# Fitting a nanobody to a helical face of a STAS domain

The site on this STAS domain-containing protein from Actinomadura posed a problem of mixed chemistry. Its helices present leucine, isoleucine, valine and tryptophan side chains close to lysine and arginine, so a binder must cover nonpolar surface while accommodating positive charge. The starting binder was a nanobody of 117 residues.

Target sequence: MTASPSALPLGPRLRVDMAAAGPWIVIELFGELDLATVPALMEQAETAIAMTGAPWLALDLSQVSFCDSSGLNAFIRLWKHLRKVRGELALLRPHRRVFNLLERTGLDGVMQICDTLPA

Starting nanobody: QVQLQESGGGLVQAGGSLRLSCKASGIVYSIGFTTWYRQAPGKERELVALILSDDIEATVDSVKGRFTISRDNVQNTVYLEMNNLKPEDTAVYYCNAMDDNLEYSYWGQGTQVTVSS

Modelled complex:
């Protein structure tokens, strides 16, 4: 019974919570965005789109410590989907490293990056 | 040392088509994340299109339906196919490519596209 605690499954490297801020559905992300963790983000985001039709969706990146090309792929996929359904996408409060990645890849010219959500 | 070379620019009449190429040489693997920008005289450089893989690409609204970005990993080349060109598309077009780890990026020298009315 008392195997080492390390024998238990490790917790997820990405936690995904949902919140609301005025007209925005906010997906709060904690941890790392990579090939293994992006499906958890996509599941929650696509559910929000399906349930509301044309949501204003924000990804809160303030607790995202790592983002690679899989994470950027997810942002582009969500942005394309939201444009198709006439919703909105905002990226909220990326830390400096993630913001620099968004800037170098040009995504700061494609989608909104905000410190605070517009009302 | 990676070098990017844009080609395929030129003079074309409105309604015409051009295909721009962005080919990487030097080191080694495939071009990763690639972005096309353009800069018209007196204006700031603006994003046109980007691609991570054949299935994942985006174009800005001003060129949607007219421009298509694609990649040939064997040739290590990214293409921007431009159709139904308009005088407002006149600009120097630049590609920017990043390595697979998104740590380094490289710029080409640009290729001039001129669309006459």
């Amino acid at each position: 019974m008392t195997a080492s605690p390390s024998a238990l499954p490790l917790g997820p490297r990405l936690r995904v919570d949902m919140a609301a801020a005025g007209p925005w559905i906010v997906i709060e992300l904690f941890g790392e965005l990579d090939l293994a963790t992006v499906p958890a983000l996509m599941e929650q985001a696509e559910t929000a789109i399906a349930m509301t039709g044309a949501p204003w969706l924000a990804l809160d990146l303030s607790q995202v410590s790592f983002c690679d090309s899989s994470g950027l792929n997810a942002f582009i996929r969500l942005w394309k989907h939201l444009r198709k359904v006439r919703g909105e996408l905002a990226l909220l409060r990326p830390h400096r490293r993630v913001f620099n990645l968004l800037e170098r890849t040009g995504l700061d010219g494609v989608m909104q990056i905000c410190d605070t959500l517009p009302a | 040392q990676v070098q990017l070379q844009e080609s395929g620019g030129g003079l074309v009449q409105a309604g015409g088509s051009l295909r721009l190429s962005c080919k990487a040489s030097g080191i080694v693997y495939s071009i990763g994340f690639t972005t096309w920008y353009r800069q018209a005289p007196g204006k700031e450089r603006e994003l046109v299109a980007l691609i991570l893989s054949d299935d994942i690409e985006a174009t800005v609204d001003s060129v949607k339906g007219r421009f298509t970005i694609s990649r040939d990993n064997v040739q290590n080349t990214v293409y921007l196919e431009m159709n139904n060109l308009k005088p407002e598309d006149t600009a120097v077009y630049y590609c920017n490519a990043m390595d697979d780890n998104l740590e380094y990026s490289y710029w080409g020298q640009g290729t001039q596209v001129t669309v006459s009315s």

All structures and changes in binding described here were computed, and none was measured. Every mutation was made in the nanobody, which is numbered sequentially along its chain, and each design was built on and compared with the best design so far.

## 1. F33Y + I56D

Phe33 in CDR1 lay against target Leu72 and Thr105, and Ile56 in CDR2 against Asn73, Ile76 and Arg77. With F33Y + I56D, the complex was predicted to be about as stable as before, and neither mutation was kept. Tyr33 added a hydrogen bond to the Thr105 backbone. Asp56 formed salt bridges with target Arg77 and Lys80 but left Asn73 and Ile76, so polar gains may have offset lost packing.

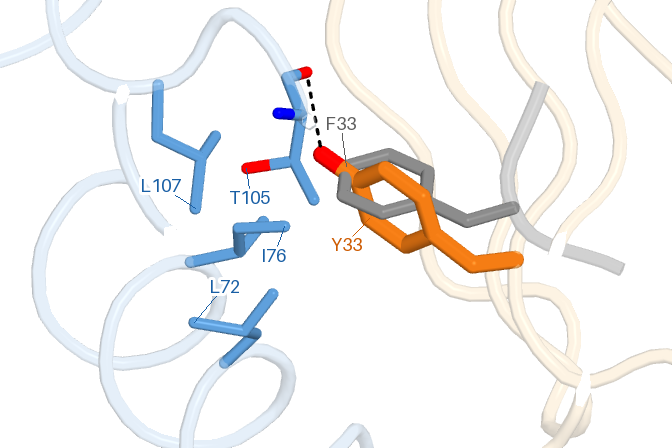
F33Y beside target Leu72, Ile76, Thr105 and Leu107, with the old side chain gray, the new one orange and target residues blue. In every panel, a dashed line is a polar contact in that particular model; the text follows the consensus of the predictions, so the two can differ.

## 2. L102H + E103W

In CDR3, Leu102 contacted target Ser69, Leu72 and Leu101 and made a backbone hydrogen bond to Arg104, which Glu103 only grazed. In the L102H + E103W variant, predicted recognition of the target was poorer. No reliable complex emerged. A polar histidine may suit the two target leucines badly, but the tryptophan could also have been responsible.

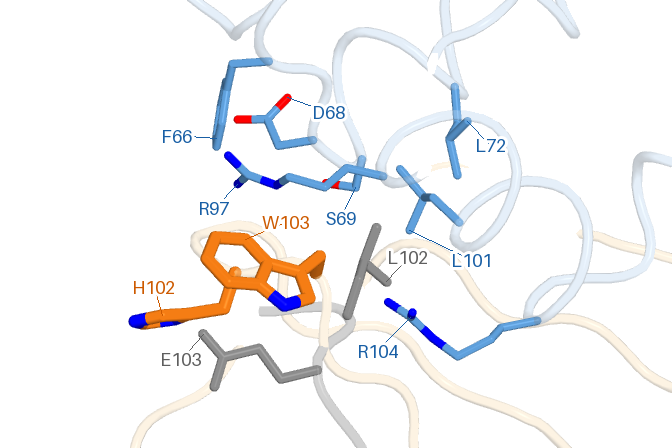
L102H + E103W near target Ser69, Leu72, Leu101 and Arg104.

## 3. E57R

Glu57 in CDR2 held target Lys80 through a salt bridge and a backbone hydrogen bond. For E57R, computed affinity decreased. The nanobody could not be placed with confidence, plausibly because reversing the charge turned attraction to Lys80 into repulsion.

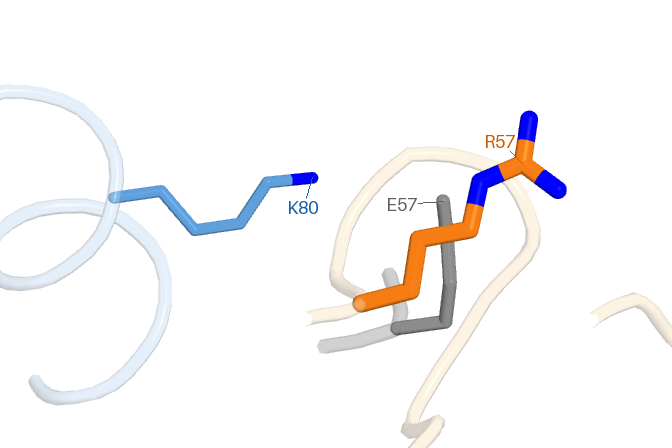
E57R beside target Lys80.

## 4. E57W + M98Q

Glu57 paired with target Lys80, while Met98 in CDR3 rested on target Arg104 and Thr105. With E57W + M98Q, binding was expected to be poorer. The binding geometry was again uncertain. Removal of the acid offered an explanation shared with E57R, although the more polar residue at position 98 may have contributed.

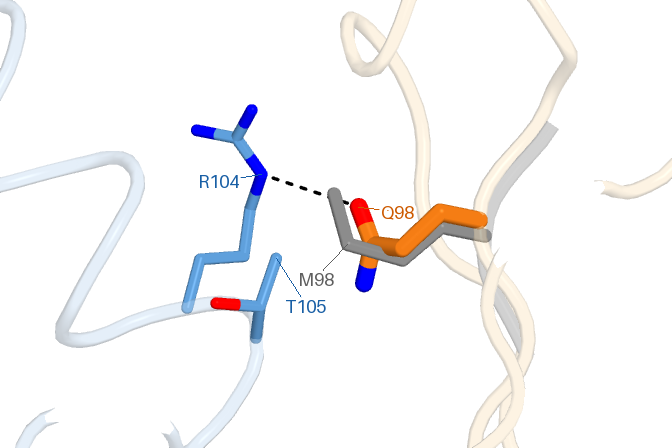
M98Q beside target Arg104 and Thr105.

## 5. L102Y

This design changed only Leu102, which sat against target Ser69, Leu72 and Leu101. Modelled engagement of the target by the L102Y variant waned. No dependable arrangement was found, suggesting that a broad ring with a hydroxyl fitted this patch less well than a branched aliphatic chain.

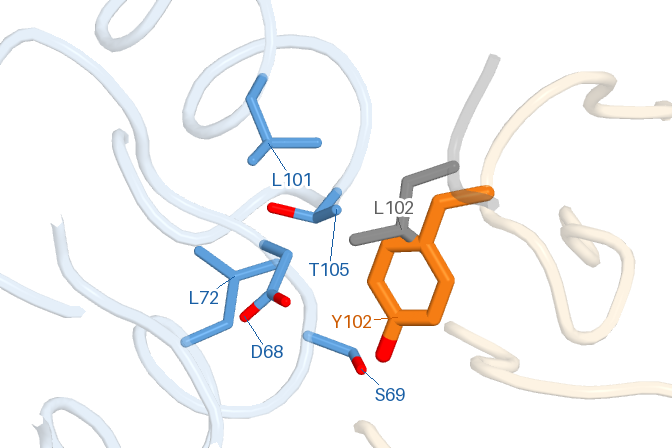
L102Y among target Asp68, Ser69, Leu72, Leu101 and Thr105.

## 6. A58W

The methyl group of Ala58 in CDR2 touched target Trp79. With A58W, the target was predicted to be held more weakly. The complex could not be modelled convincingly, perhaps because an indole was too large for the space beside Trp79.

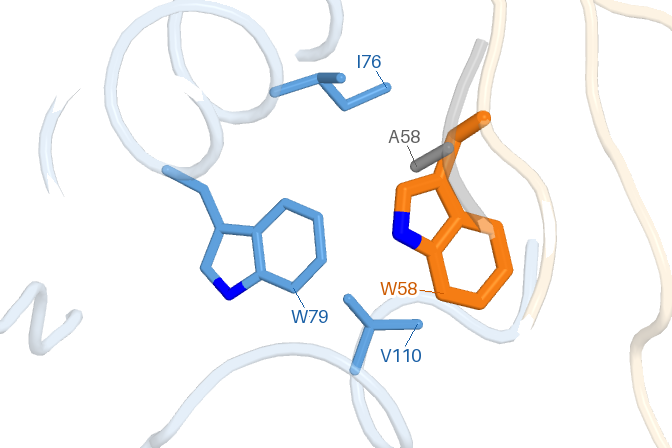
A58W near target Ile76, Trp79 and Val110.

## 7. I56L + D100E

Ile56 covered target Asn73, Ile76 and Arg77, whereas Asp100 in CDR3 had no lasting contact. The I56L + D100E complex was predicted to be more stable, and it became the best design so far. Leu56 kept the same three partners, and Glu100 just reached target Ser69. These small differences did not explain the gain or show which mutation supplied it.

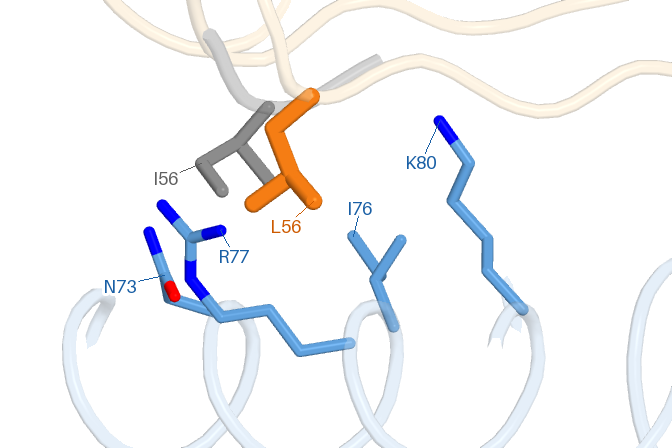
I56L beside target Asn73, Ile76, Arg77 and Lys80.

## 8. F33I

Phe33 now lay against target Leu72, Ile76 and Thr105. In the F33I variant, modelled recognition improved, and the mutation was carried forward. Ile33 only brushed Leu72 and Thr105, but framework Tyr37 gained a hydrogen bond to the backbone of target Arg104, and the nanobody's Leu102 reached Thr105. Although Ala58 lost target Trp79, removing the ring may have let neighbouring residues settle more favourably.

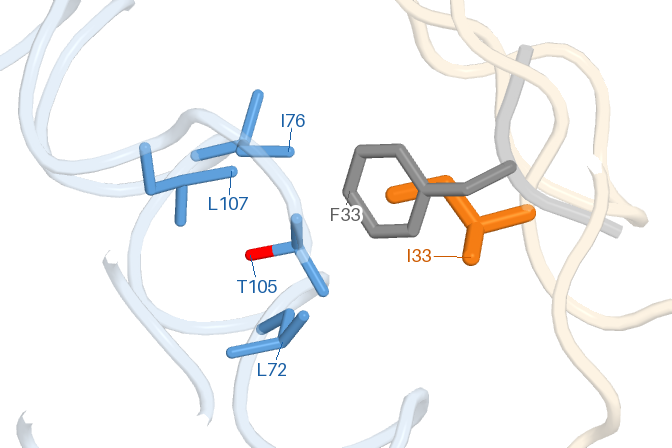
F33I beside target Leu72, Ile76, Thr105 and Leu107.

## 9. I33S

Ile33 made only light contact with target Leu72 and Thr105. For I33S, predicted affinity fell sharply. Ser33 had no steady partner, and the backbone hydrogen bond between the nanobody's Glu100 and target Ser69 disappeared. Position 33 apparently needed some nonpolar bulk, perhaps to support the surrounding loops.

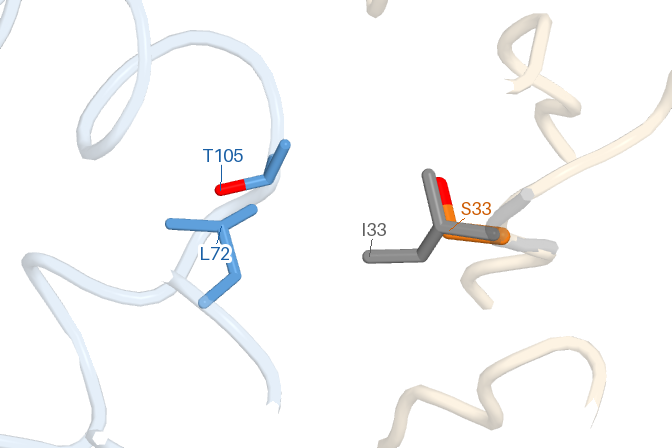
I33S near target Leu72 and Thr105.

## 10. I31L + T34M

Neither Ile31 nor Thr34 in CDR1 touched the target consistently. With I31L + T34M, binding was expected to be better, and both mutations were retained. The new residues also stayed off the target. Elsewhere, Ala58 gained target Trp79 and Val110 and framework Leu47 gained Gly109, while Tyr37 and Glu100 lost hydrogen bonds to the target backbone. The benefit was presumably indirect and could not be assigned to either mutation.

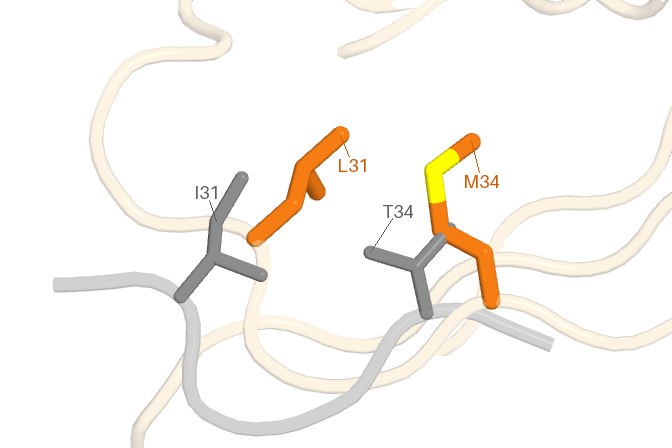
I31L + T34M, with no target residue close enough to be drawn.

## 11. L52T + L56Q

In CDR2, Leu52 lay on target Asn73 and Ile76, and Leu56 on those two, Arg77 and Lys80. Computed engagement by the L52T + L56Q variant weakened greatly. Thr52 hydrogen-bonded to Asn73 but left Ile76, while Gln56 hydrogen-bonded to Lys80, and the nanobody's Glu57 lost its backbone bond to that lysine. The new polar contacts seemed a poor exchange for nonpolar cover of the helix.

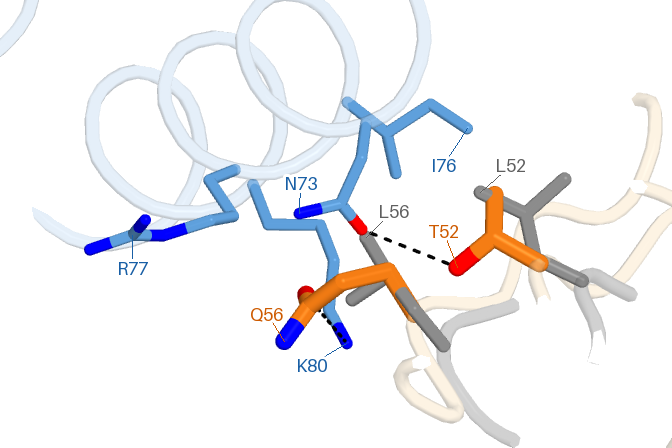
L52T + L56Q beside target Asn73, Ile76, Arg77 and Lys80.

## 12. A58L

Ala58 at this stage touched target Trp79 and Val110. With A58L, the target was predicted to be held more tightly, making this the best design so far. Leu58 reached target Ile76 and Leu107 as well, and the nanobody's Tyr37 bonded to the backbone of target Arg104 and Thr105, although Leu47 and Leu52 gave up some packing. Leucine probably filled a hydrophobic recess that alanine left partly empty and tryptophan overfilled.

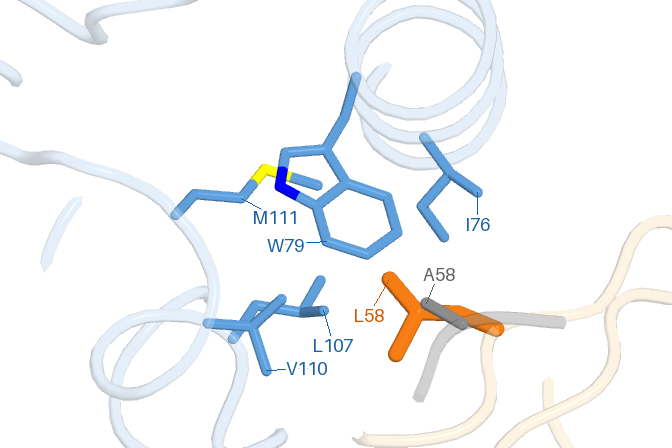
A58L among target Ile76, Trp79, Leu107, Val110 and Met111.

## 13. D54Q + L56V

Asp54 in CDR2 made a hydrogen bond to target Asn73 and a salt bridge with Arg77, while Leu56 covered both and Ile76. The D54Q + L56V complex was predicted to be less stable. Val56 kept those three partners, but Gln54 had no persistent contact. Loss of the acid was the likelier cause, though it was not isolated.

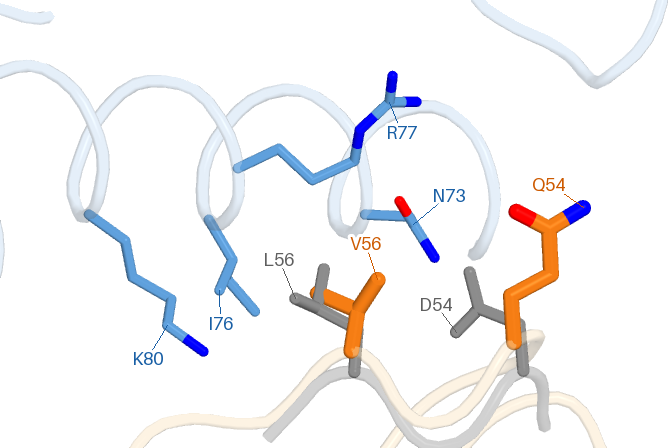
D54Q + L56V near target Asn73, Ile76, Arg77 and Lys80.

## 14. I33L + L58G

Ile33 grazed target Leu72 and Thr105, and Leu58 nestled among Ile76, Trp79, Leu107 and Val110. In the I33L + L58G variant, predicted recognition was far poorer. No trustworthy complex was obtained. Glycine would have emptied the recess and loosened the backbone, but the change at position 33 may also have mattered.

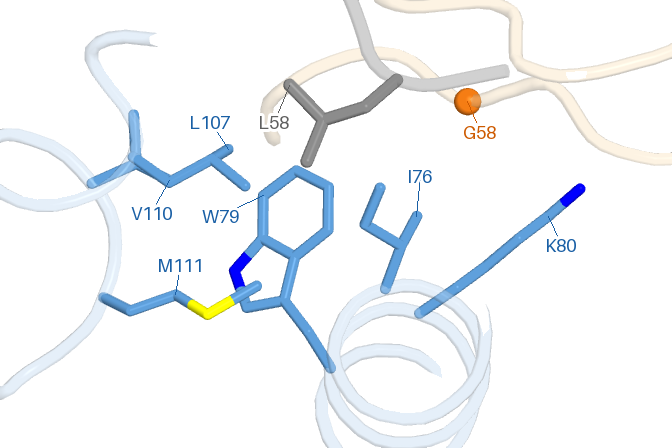
L58G near target Ile76, Trp79, Leu107 and Val110.

## 15. G32F

Gly32 in CDR1 lay just within reach of target Ser69. For G32F, computed affinity decreased. Phe32 found no stable partner, although the nanobody's Ile33, Leu52 and Met98 each gained packing. The contacts did not explain the decline; the loop may have depended on the flexibility of glycine.

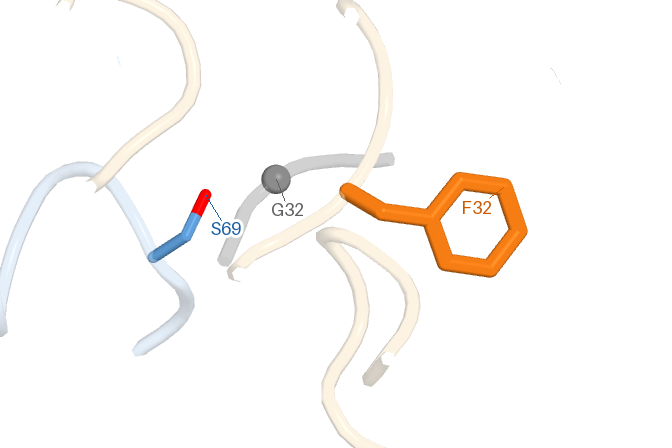
G32F near target Ser69.

## 16. D54H + L102F

Asp54 bound target Asn73 and Arg77, and Leu102 contacted Asp68, Ser69, Leu72 and Leu101, with a backbone bond to Arg104. With D54H + L102F, binding was expected to be poorer. Phe102 preserved the contacts of leucine, whereas His54 lost both partners, and Glu100 lost a hydrogen bond to target Ser69. As in design 13, the missing acid was a plausible cause, though a cost from the ring at position 102 remained possible.

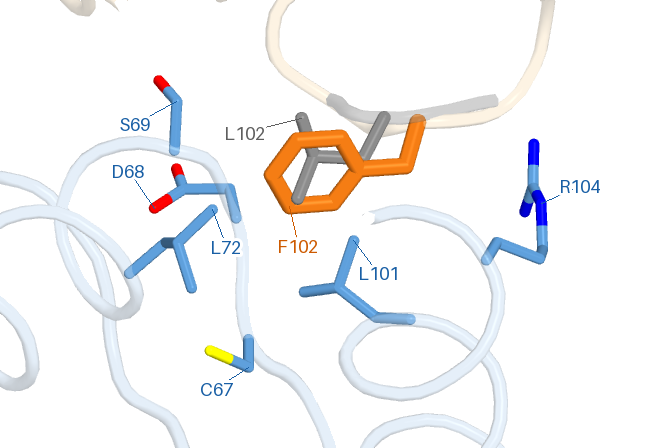
L102F among target Asp68, Ser69, Leu72, Leu101 and Arg104.

## 17. L56W

Leu56 lay across target Asn73, Ile76 and Arg77. Modelled engagement by the L56W variant fell steeply. Trp56 touched Asn73, Arg77 and Lys80 but no longer Ile76, and the nanobody's Asp54 lost its salt bridge with Arg77. The bulky ring probably disturbed both the packing and the neighbouring ion pair.

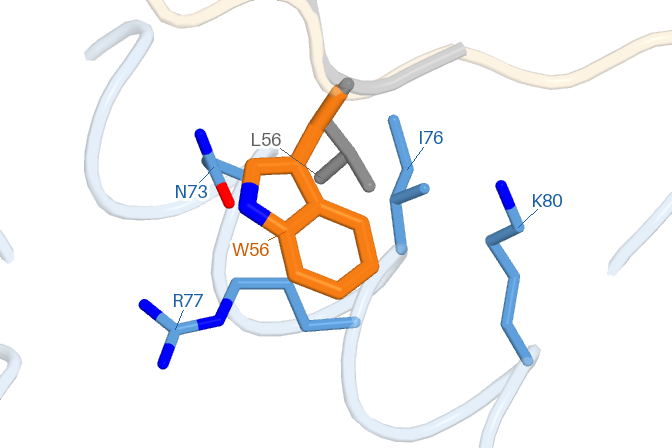
L56W beside target Asn73, Ile76, Arg77 and Lys80.

## 18. N101D

Asn101 in CDR3 made glancing contact with target Phe66 and Asp68. With N101D, the target was predicted to be held about equally tightly, and the mutation was not kept. Asp101 placed a like charge near Asp68, apparently at little cost, perhaps because this edge of the site was exposed to water.

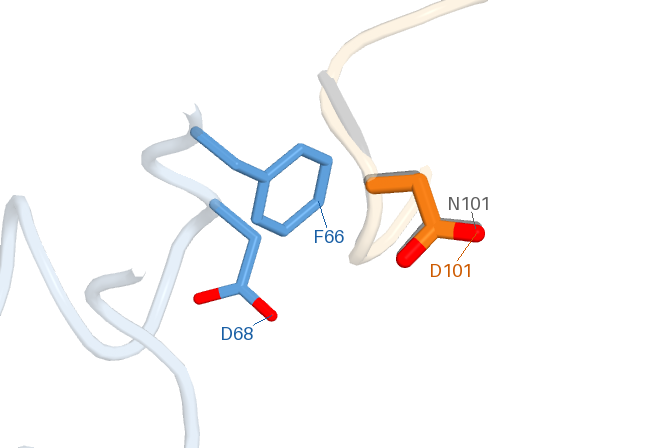
N101D near target Phe66 and Asp68.

## What the predictions favor

Design 12 was the best overall, carrying I31L + F33I + T34M + I56L + A58L + D100E. Its interface was modelled with confidence, and its predicted binding was far better than that of the starting nanobody.

Final nanobody: QVQLQESGGGLVQAGGSLRLSCKASGIVYSLGIMTWYRQAPGKERELVALILSDDLELTVDSVKGRFTISRDNVQNTVYLEMNNLKPEDTAVYYCNAMDENLEYSYWGQGTQVTVSS

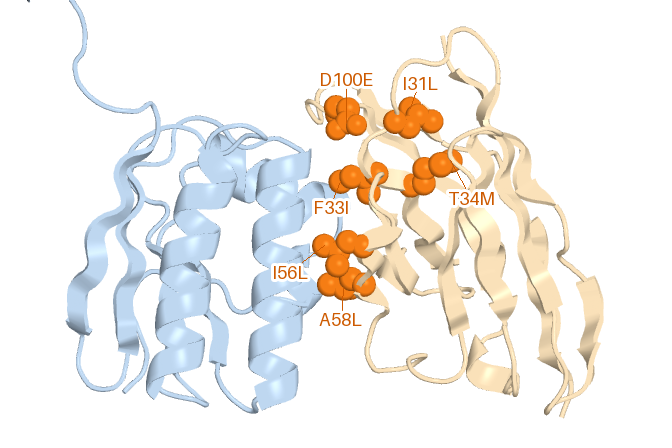
The whole final complex, with the target pale blue, the nanobody pale orange and side chains that differ from the start as orange spheres.

The predictions favored medium-sized aliphatic side chains over the target's nonpolar surface. The clearest cases were the nanobody's Leu58, among target Ile76, Trp79, Leu107 and Val110, and Ile33, which outperformed both phenylalanine and serine despite little direct contact. Leucine also suited position 56, over target Ile76, and position 102, against target Leu72 and Leu101.

Around this core, the models favored acids facing the target's basic residues, with Asp54 opposite Arg77 and Glu57 opposite Lys80. Framework Asp61 also paired with target Arg83, and Tyr37 bonded to the backbone of target Arg104 and Thr105, although neither was varied.

The changes to avoid, on these predictions, were tryptophan at 56 or 58, tyrosine at 102, phenylalanine at 32, serine at 33 and a positive charge at 57. Paired mutations also argued, less directly, against removing the acid at 54 or replacing both Leu52 and Leu56 with polar residues.